User: A methionine sits among small nonpolar residues on one helix of a bacterial DUF4142 domain-containing protein. What does a nanobody need to bind the surface around it?

The target is: MFAGCGESSASENPAGPQEAAAGQAVTLTDGQILGVLLVANAGEVMLSQVGQAQATDPTARDYNARMVTMHTEVIQRLEEVAMAQGMAPAESPVSQHLQETAKRTVDLLNGTPQGAMFDLSVMDAQVAAHSGTALLGDSLLAPQVQNPALREELMAVRKTVQGHLQEAANIQTTLWNAQSP

The starting nanobody is: QVQLVETGGGLVQPGGSLRLSCTASGFTFSFYGMNWVRQAPGKGLEWLSGISYDGSKKYYADSVKGRFTISRDNAKNTLYLQMNSLQPDDTAVYFCAKDLILYFSSDSLPAFDIWGQGTQVTVSS

A model of the two together, with the target as the first chain:
Amino acid sequence: MFAGCGESSASENPAGPQEAAAGQAVTLTDGQILGVLLVANAGEVMLSQVGQAQATDPTARDYNARMVTMHTEVIQRLEEVAMAQGMAPAESPVSQHLQETAKRTVDLLNGTPQGAMFDLSVMDAQVAAHSGTALLGDSLLAPQVQNPALREELMAVRKTVQGHLQEAANIQTTLWNAQSP
Amino acid sequence: QVQLVETGGGLVQPGGSLRLSCTASGFTFSFYGMNWVRQAPGKGLEWLSGISYDGSKKYYADSVKGRFTISRDNAKNTLYLQMNSLQPDDTAVYFCAKDLILYFSSDSLPAFDIWGQGTQVTVSS
Repeated sequence: MFAGCGESSASENPAGPQEAAAGQAVTLTDGQILGVLLVANAGEVMLSQVGQAQATDPTARDYNARMVTMHTEVIQRLEEVAMAQGMAPAESPVSQHLQETAKRTVDLLNGTPQGAMFDLSVMDAQVAAHSGTALLGDSLLAPQVQNPALREELMAVRKTVQGHLQEAANIQTTLWNAQSP
Repeated sequence: QVQLVETGGGLVQPGGSLRLSCTASGFTFSFYGMNWVRQAPGKGLEWLSGISYDGSKKYYADSVKGRFTISRDNAKNTLYLQMNSLQPDDTAVYFCAKDLILYFSSDSLPAFDIWGQGTQVTVSS
């Protein structure tokens, strides 16, 4: 009854019974890297649509509106690169995990009442999402990407994500401080 | 400009069949999951079926499972819904919808950003 073998996520112990070699490397093709980038940016659009619609703090709401626009543009650029290179996206356990994480985050936010706590929660989610994407890009995607055009877009996305992360962290700090007095 | 155009609706008797088509343009169809939803007169939207970007995973709502079959032809940028054993309560406007991401989970309604204009299906004697 080890029916869970199909959902052995990268976050679990890589649990071959005796041989679960901790740290077995995840190998991704360029198609799978493209898929990870598309899913990460789509997840950000989903999260940001909730923030744009429901945040009550004007700065938080404006940040989320900008993320919808900017990450939609990243998706469009990735599609353009893929078309020019004859490349198709492919699924991977990484992209599947990212999709599920995005959905769970959206569900959590939709369950959070509007107000100061929602505003903090959505900005916390933005920091977490951008931090996770940056880490994933640095540790998993950049070392393996082979196609030069895809690599160039990956590097551009990484720079963009860094700027968005800093902005989100600044807003998060401001919202937290406003609650303290 | 992203467009989804549904065709194939019409009037059919109970027990009959129809095949709906949805032709996509303005985006890379083969990158995205696709869905069929419907809206019966005076009711909200009902998700019916979804298919992953490569066609390898297909999902159905309980109300249509066993009667409807989703498929796609990525070379033709076309999504299909084969509807068999149609009943009067299948009367609705049917829409195709583009998923934001490569595939979707059957655990919840997909997040859609683009819809077609719809095609009317009427099941009556």

Model: All the structures and binding effects here are computed, and none is measured. Numbering runs sequentially along each chain, without an antibody scheme.

The site is mostly helical, with a loop at target residues 87 to 91. In the nanobody's CDR1, F31 lies against a largely nonpolar patch and Y32 hydrogen-bonds to target E79. In CDR2, Y53 meets the target loop and K57 forms a salt bridge with its E91. CDR3 reaches across target V39, Q99 and K103. Each mutant is compared with the reference, meaning the best design so far.

User: In CDR3, I101 touches only target Q99. What does the replacement I101F do?

Model: This mutant is expected to be a much stronger binder, and it becomes the reference. The pose shifts, and the ring lies against target V39, A42, G43, M46, Q99 and K103, while the backbone of nanobody T28 gains a hydrogen bond to target E79. Alanine and glycine leave a hollow on a helix face, which the flat ring probably fills.

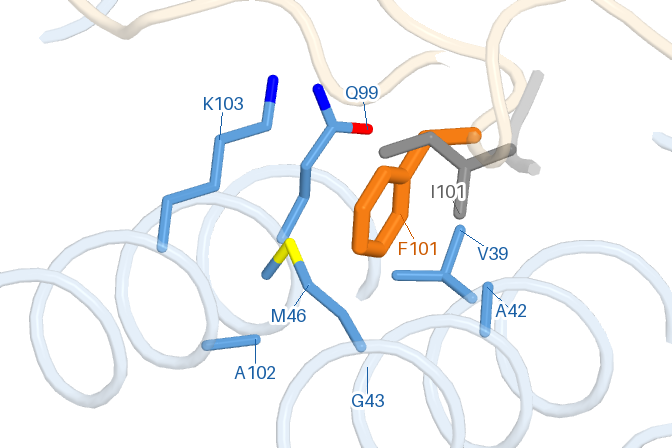
I101F is shown with the old side chain in gray, the new one in orange, and target residues including V39, G43 and M46 in blue. The close-ups each come from a single predicted structure, whose polar contacts are dashed; the text goes by what most predictions agree on, which may be fewer bonds.

User: Nanobody P110, also in CDR3, has no steady contact with the target. How does P110D compare?

Model: A stronger binder is expected, so D110 joins F101 in the reference. The aspartate rests against target M46 and V106 and hydrogen-bonds to target N110, although nanobody Y53 stops packing against target E91. Either the new contacts or relief from proline's backbone constraint could account for the gain.

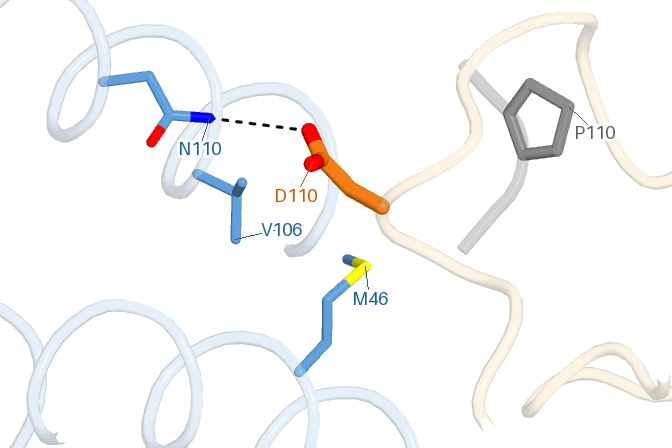
P110D appears beside target M46, V106 and N110, with the old binder laid onto the new pose.

User: In CDR2, Y53 leans on target P89 and hydrogen-bonds to its backbone. What about Y53V?

Model: That is expected to be a weaker binder, and the reference keeps tyrosine. Valine makes no lasting target contact, and nanobody D110 also leaves target V106. The short side chain probably cannot reach the proline ring.

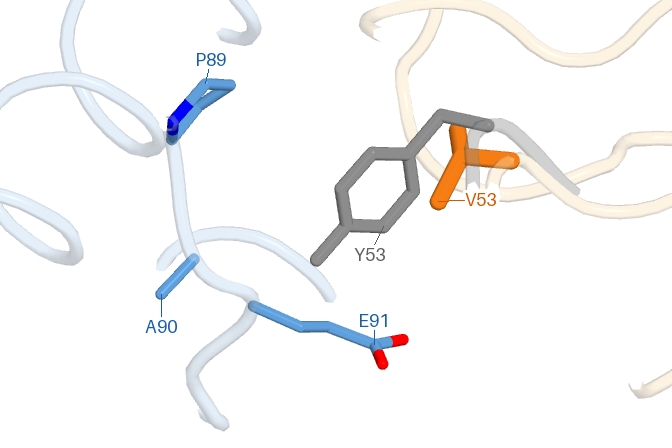
Y53V is shown near target P89, A90 and E91.

User: F31 in CDR1 touches target L38, E79, A82 and P89. What happens with F31L?

Model: The mutant is expected to be a much weaker binder and is set aside. Leucine retains target E79 and P89 but misses L38 and A82. Nanobody T28 also loses its hold on target E79, while CDR3 picks up contacts elsewhere. Leucine is hydrophobic too, but its branched shape may suit this patch poorly.

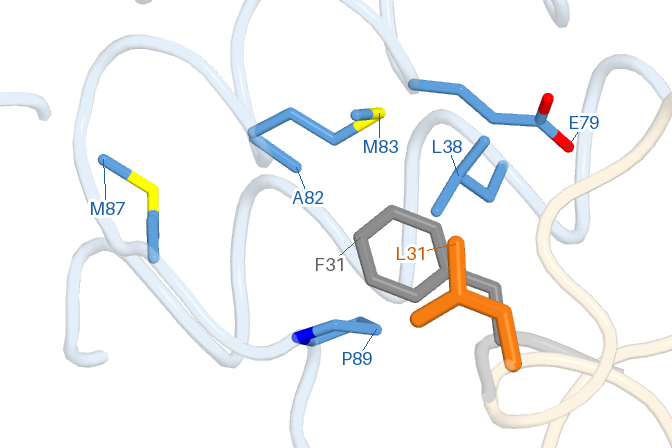
F31L is drawn among target residues including L38, E79, A82 and P89.

User: Nanobody F101 now covers target V39, A42, G43, M46 and Q99. What if F101I restores the original residue, with D110 present?

Model: Expect a much weaker binder, so F101 stays. Isoleucine settles against target L38, V39 and A42, without reaching G43, M46 or Q99. Nanobody T28 and D110 lose contacts as well, though A111 gains one with target M46. Isoleucine seems unable to span the hollow as the ring does.

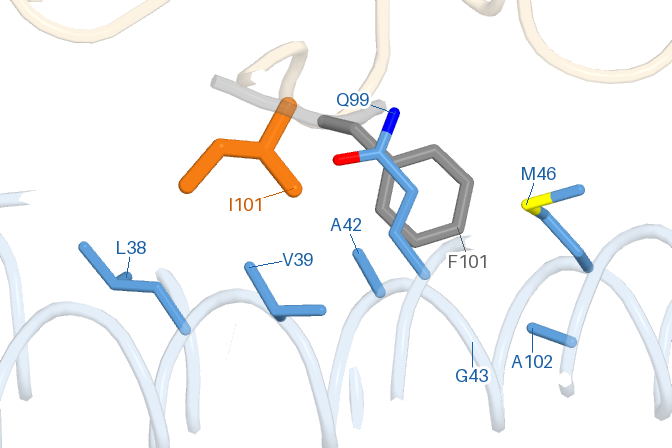
F101I is shown with target L38, V39, A42, G43 and M46.

User: Back at nanobody F31, with its ring against target L38, E79, A82 and P89, how does F31R fare?

Model: It is expected to be a far weaker binder and is not kept. No reliable arrangement of the complex emerges, so there are no new contacts to describe. Arginine could in principle pair with target E79, but the nonpolar surroundings probably disfavor its charge.

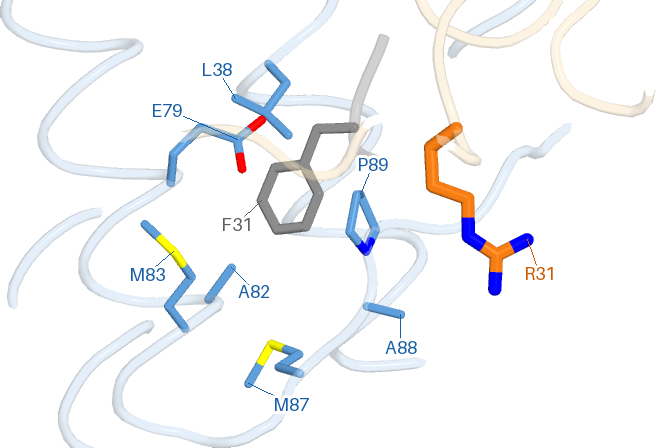
F31R appears with target L38, E79, A82, M83 and P89.

User: Nanobody D110 touches target M46 and V106 and hydrogen-bonds to target N110. What does D110W change?

Model: Predicted binding is about the same, and the reference keeps D110. Tryptophan spreads over target M46, Q49, V50, A53 and V106, without the hydrogen bond. Nanobody T28 loses packing against target E79, and Y53 loses its bond to target P89. These changes may cancel, or the side chain here may matter little.

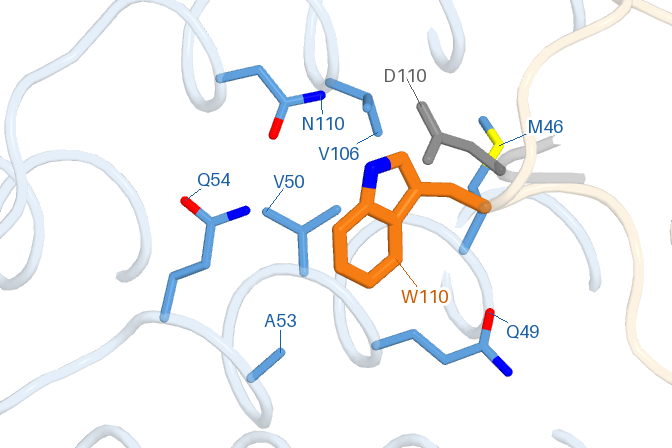
D110W is shown beside target M46, Q49, V50, A53, V106 and N110.

User: L100 in CDR3 rests on target V45 and M46. What comes of L100V?

Model: The expectation is a weaker binder, which leaves the reference unchanged. Valine touches target A42 instead. Nanobody A111 reaches target M46 and Y53 bonds to the backbone of target E91, but these gains apparently do not make up for leucine's longer nonpolar reach.

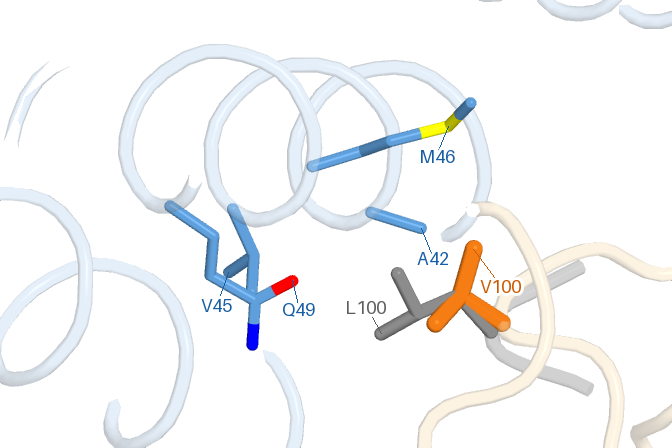
L100V is drawn with target A42, V45, M46 and Q49.

User: And F101H, where the nanobody's phenyl ring meets target V39, A42, G43, M46 and Q99?

Model: This mutant is expected to be a much weaker binder and is dropped. Histidine keeps target V39, M46 and Q99 but loses A42 and G43. A smaller, more polar ring probably matches the floor of the hollow poorly.

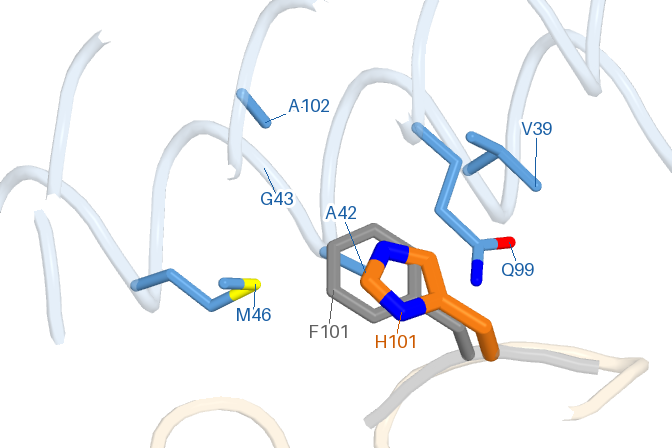
F101H appears among target V39, A42, G43, M46 and Q99.

User: Y32 in CDR1 lies against target E79 and hydrogen-bonds to it. What is the effect of Y32E?

Model: A far weaker binder is expected, so Y32 remains. The replacement puts a negative charge next to target E79, and nanobody T28 loses its contacts with that residue too. Trading a hydrogen-bond donor for a repelling carboxylate is the likely cause, despite some new CDR3 contacts.

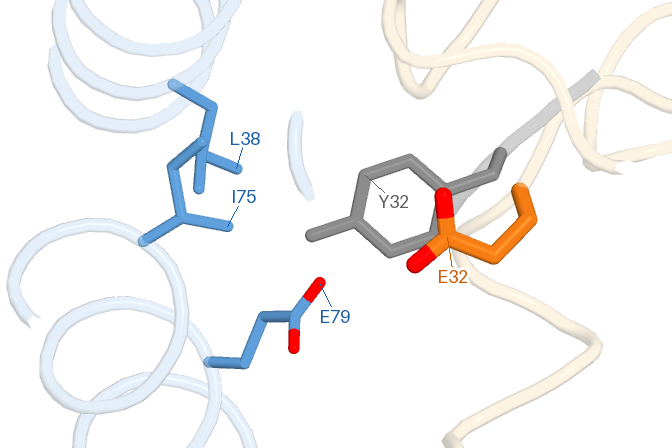
Y32E is shown near target L38, I75 and E79.

User: What does F101V do, given that nanobody F101 stretches from target V39 to M46 and Q99?

Model: It is expected to make a much weaker binder, and the reference stands. The placement of this mutant is too uncertain to assign contacts. Together with isoleucine and histidine, valine suggests that this position needs a side chain both broad and nonpolar.

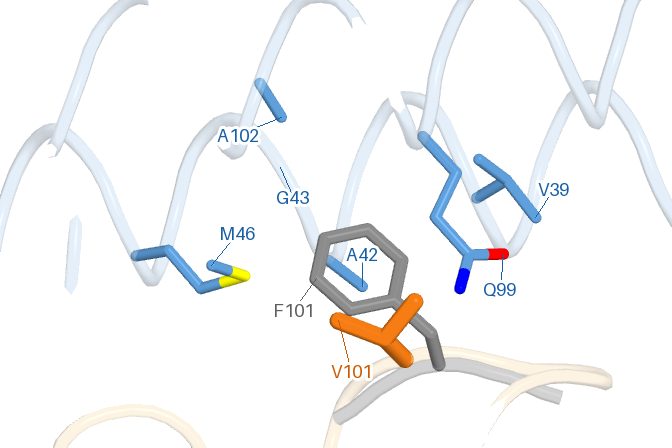
F101V is drawn with target V39, A42, G43, M46 and Q99.

User: F31G removes the nanobody side chain that contacts target L38, E79, A82 and P89. What follows?

Model: The mutant is expected to be a weaker binder and is not carried forward. Glycine only grazes target P89. Nanobody F27 now meets target E79 and T28 meets target P89, while nanobody Y53 and D110 lose hydrogen bonds. The penalty is smaller than with leucine or arginine, perhaps because glycine lets its neighbors partly stand in for the ring.

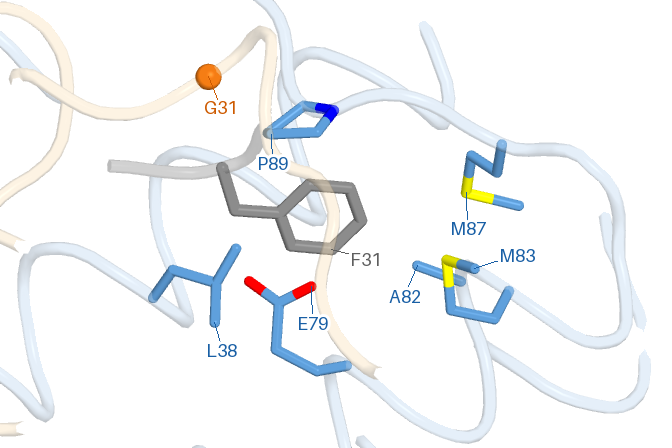
F31G appears beside target L38, E79, A82 and P89.

User: How about L100K, at the nanobody leucine lying on target V45 and M46?

Model: That one is expected to be a far weaker binder, so leucine is retained. Lysine finds no steady partner, and nanobody T28 comes away from target E79. Burying a charge against valine and methionine is probably too costly.

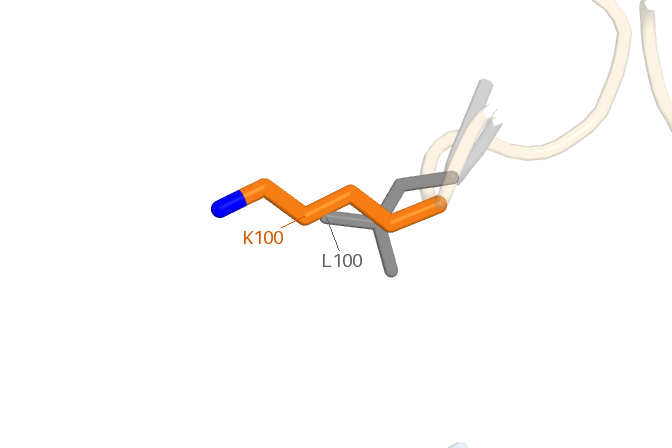
L100K is shown with the old binder laid onto the new pose and no target residue close enough to draw.

User: What happens with D110G, where the nanobody's aspartate contacts target M46, V106 and N110?

Model: It is expected to be about as strong a binder as the reference, which keeps D110. Glycine merely brushes target M46 and Q49. Since aspartate, tryptophan and glycine fare alike, the earlier gain probably owes more to removing proline than to any particular contact.

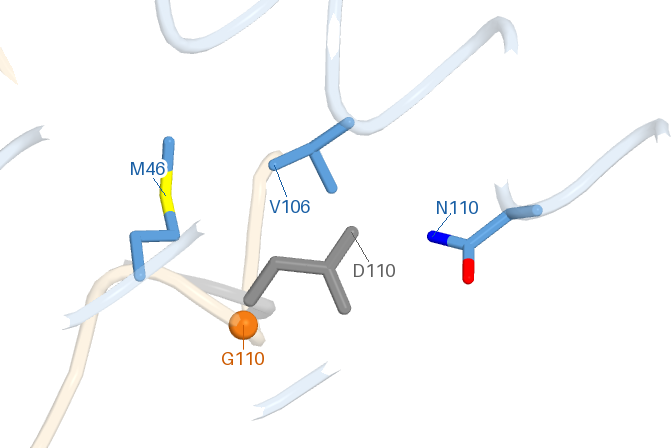
D110G is drawn near target M46, V106 and N110.

User: Nanobody Y53 has both packing and a hydrogen bond with target P89. What does Y53F do?

Model: Little change in binding is expected, and Y53 stays in the reference. Phenylalanine still lies against target P89, without the hydrogen bond. Set beside the valine mutant, this suggests that the ring matters and the hydroxyl is dispensable.

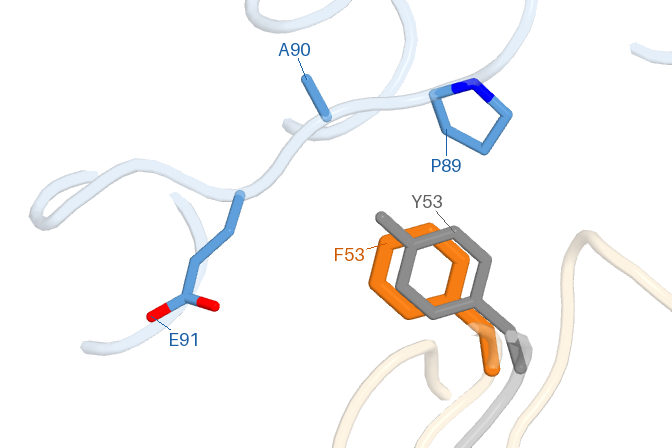
Y53F appears with target P89, A90 and E91.

User: And if L100Q changes the nanobody residue touching target V45 and M46?

Model: A much weaker binder is the prediction, so the reference holds. Glutamine makes only glancing contact with target Q49. Nanobody D110 loses target V106 and N110, though Y53 gains a bond to the backbone of target E91. Glutamine has the length, but its polar amide probably makes a poor partner for this hydrophobic surface.

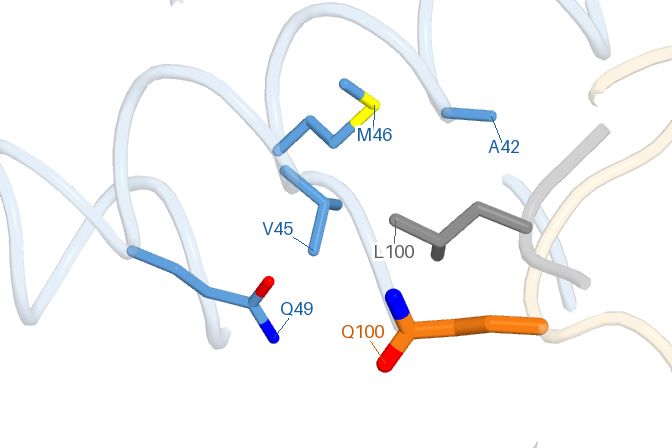
L100Q is shown among target A42, V45, M46 and Q49.

User: T28 in CDR1 touches target E79 and M83, and hydrogen-bonds to E79 through both backbone and side chain. What about T28P?

Model: This mutant is expected to be a stronger binder and becomes the reference. Proline keeps only the packing against target E79, and nanobody Y53 loses its hydrogen bond to target P89. The contacts do not explain the gain. Proline might stiffen CDR1 in a suitable shape.

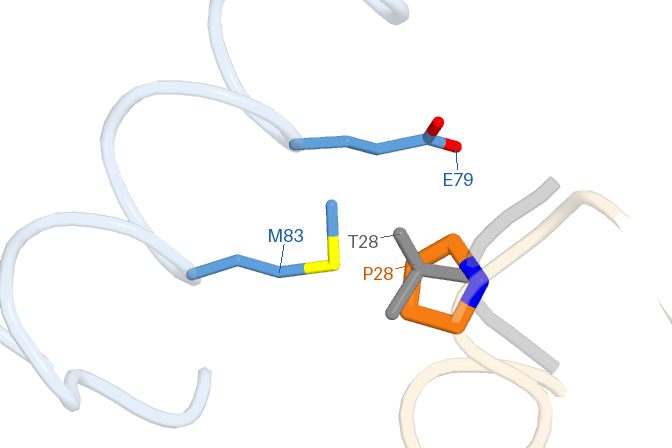
T28P is drawn beside target E79 and M83.

User: Y103 in CDR3 lies against target V39, E91 and S95. How does Y103D compare?

Model: Expect a stronger binder, so the reference takes on D103. The aspartate touches target E91, bringing like charges close, and its backbone hydrogen-bonds to target Q99. Nanobody Y53 gains packing with target A90, and L102 with target E91. These adjustments may outweigh the repulsion, but the contacts give no clear explanation.

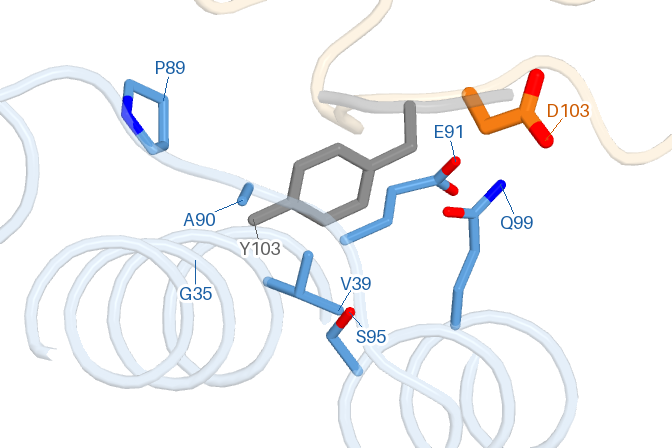
Y103D appears with target residues including V39, E91, S95 and Q99.

User: Which design is best overall?

Model: The one carrying T28P, I101F, Y103D and P110D, which is expected to be a much stronger binder than the start and has a confidently modelled interface.

Its sequence is: QVQLVETGGGLVQPGGSLRLSCTASGFPFSFYGMNWVRQAPGKGLEWLSGISYDGSKKYYADSVKGRFTISRDNAKNTLYLQMNSLQPDDTAVYFCAKDLFLDFSSDSLDAFDIWGQGTQVTVSS

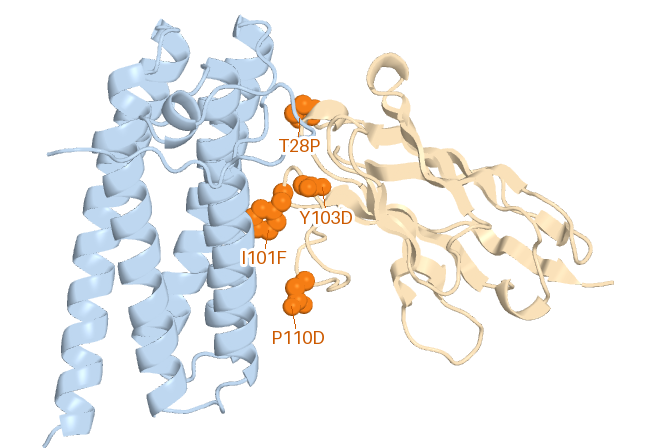
The whole final complex shows the target in pale blue, the binder in pale orange, and the side chains that differ from the start as orange spheres.

User: So what does this target want from a binder?

Model: The predictions favor nonpolar side chains of particular shapes. In CDR3, they favor phenylalanine at 101, over target A42 and G43 between V39 and M46, and leucine at 100, against target V45 and M46. In CDR1, they favor F31 against target A82 and P89, with Y32 donating a hydrogen bond to target E79. In CDR2, position 53 does best with an aromatic ring beside the target loop. Nanobody K57 retains its salt bridge to target E91, though no replacement tests it.

Proline at nanobody position 28 and aspartate at 103 are also favored, for less certain reasons, while 110 accepts very different residues in place of proline. The things to avoid in the nanobody are smaller or more polar side chains at 31, 100 and 101, loss of the ring at 53, and a negative charge at 32, facing target E79.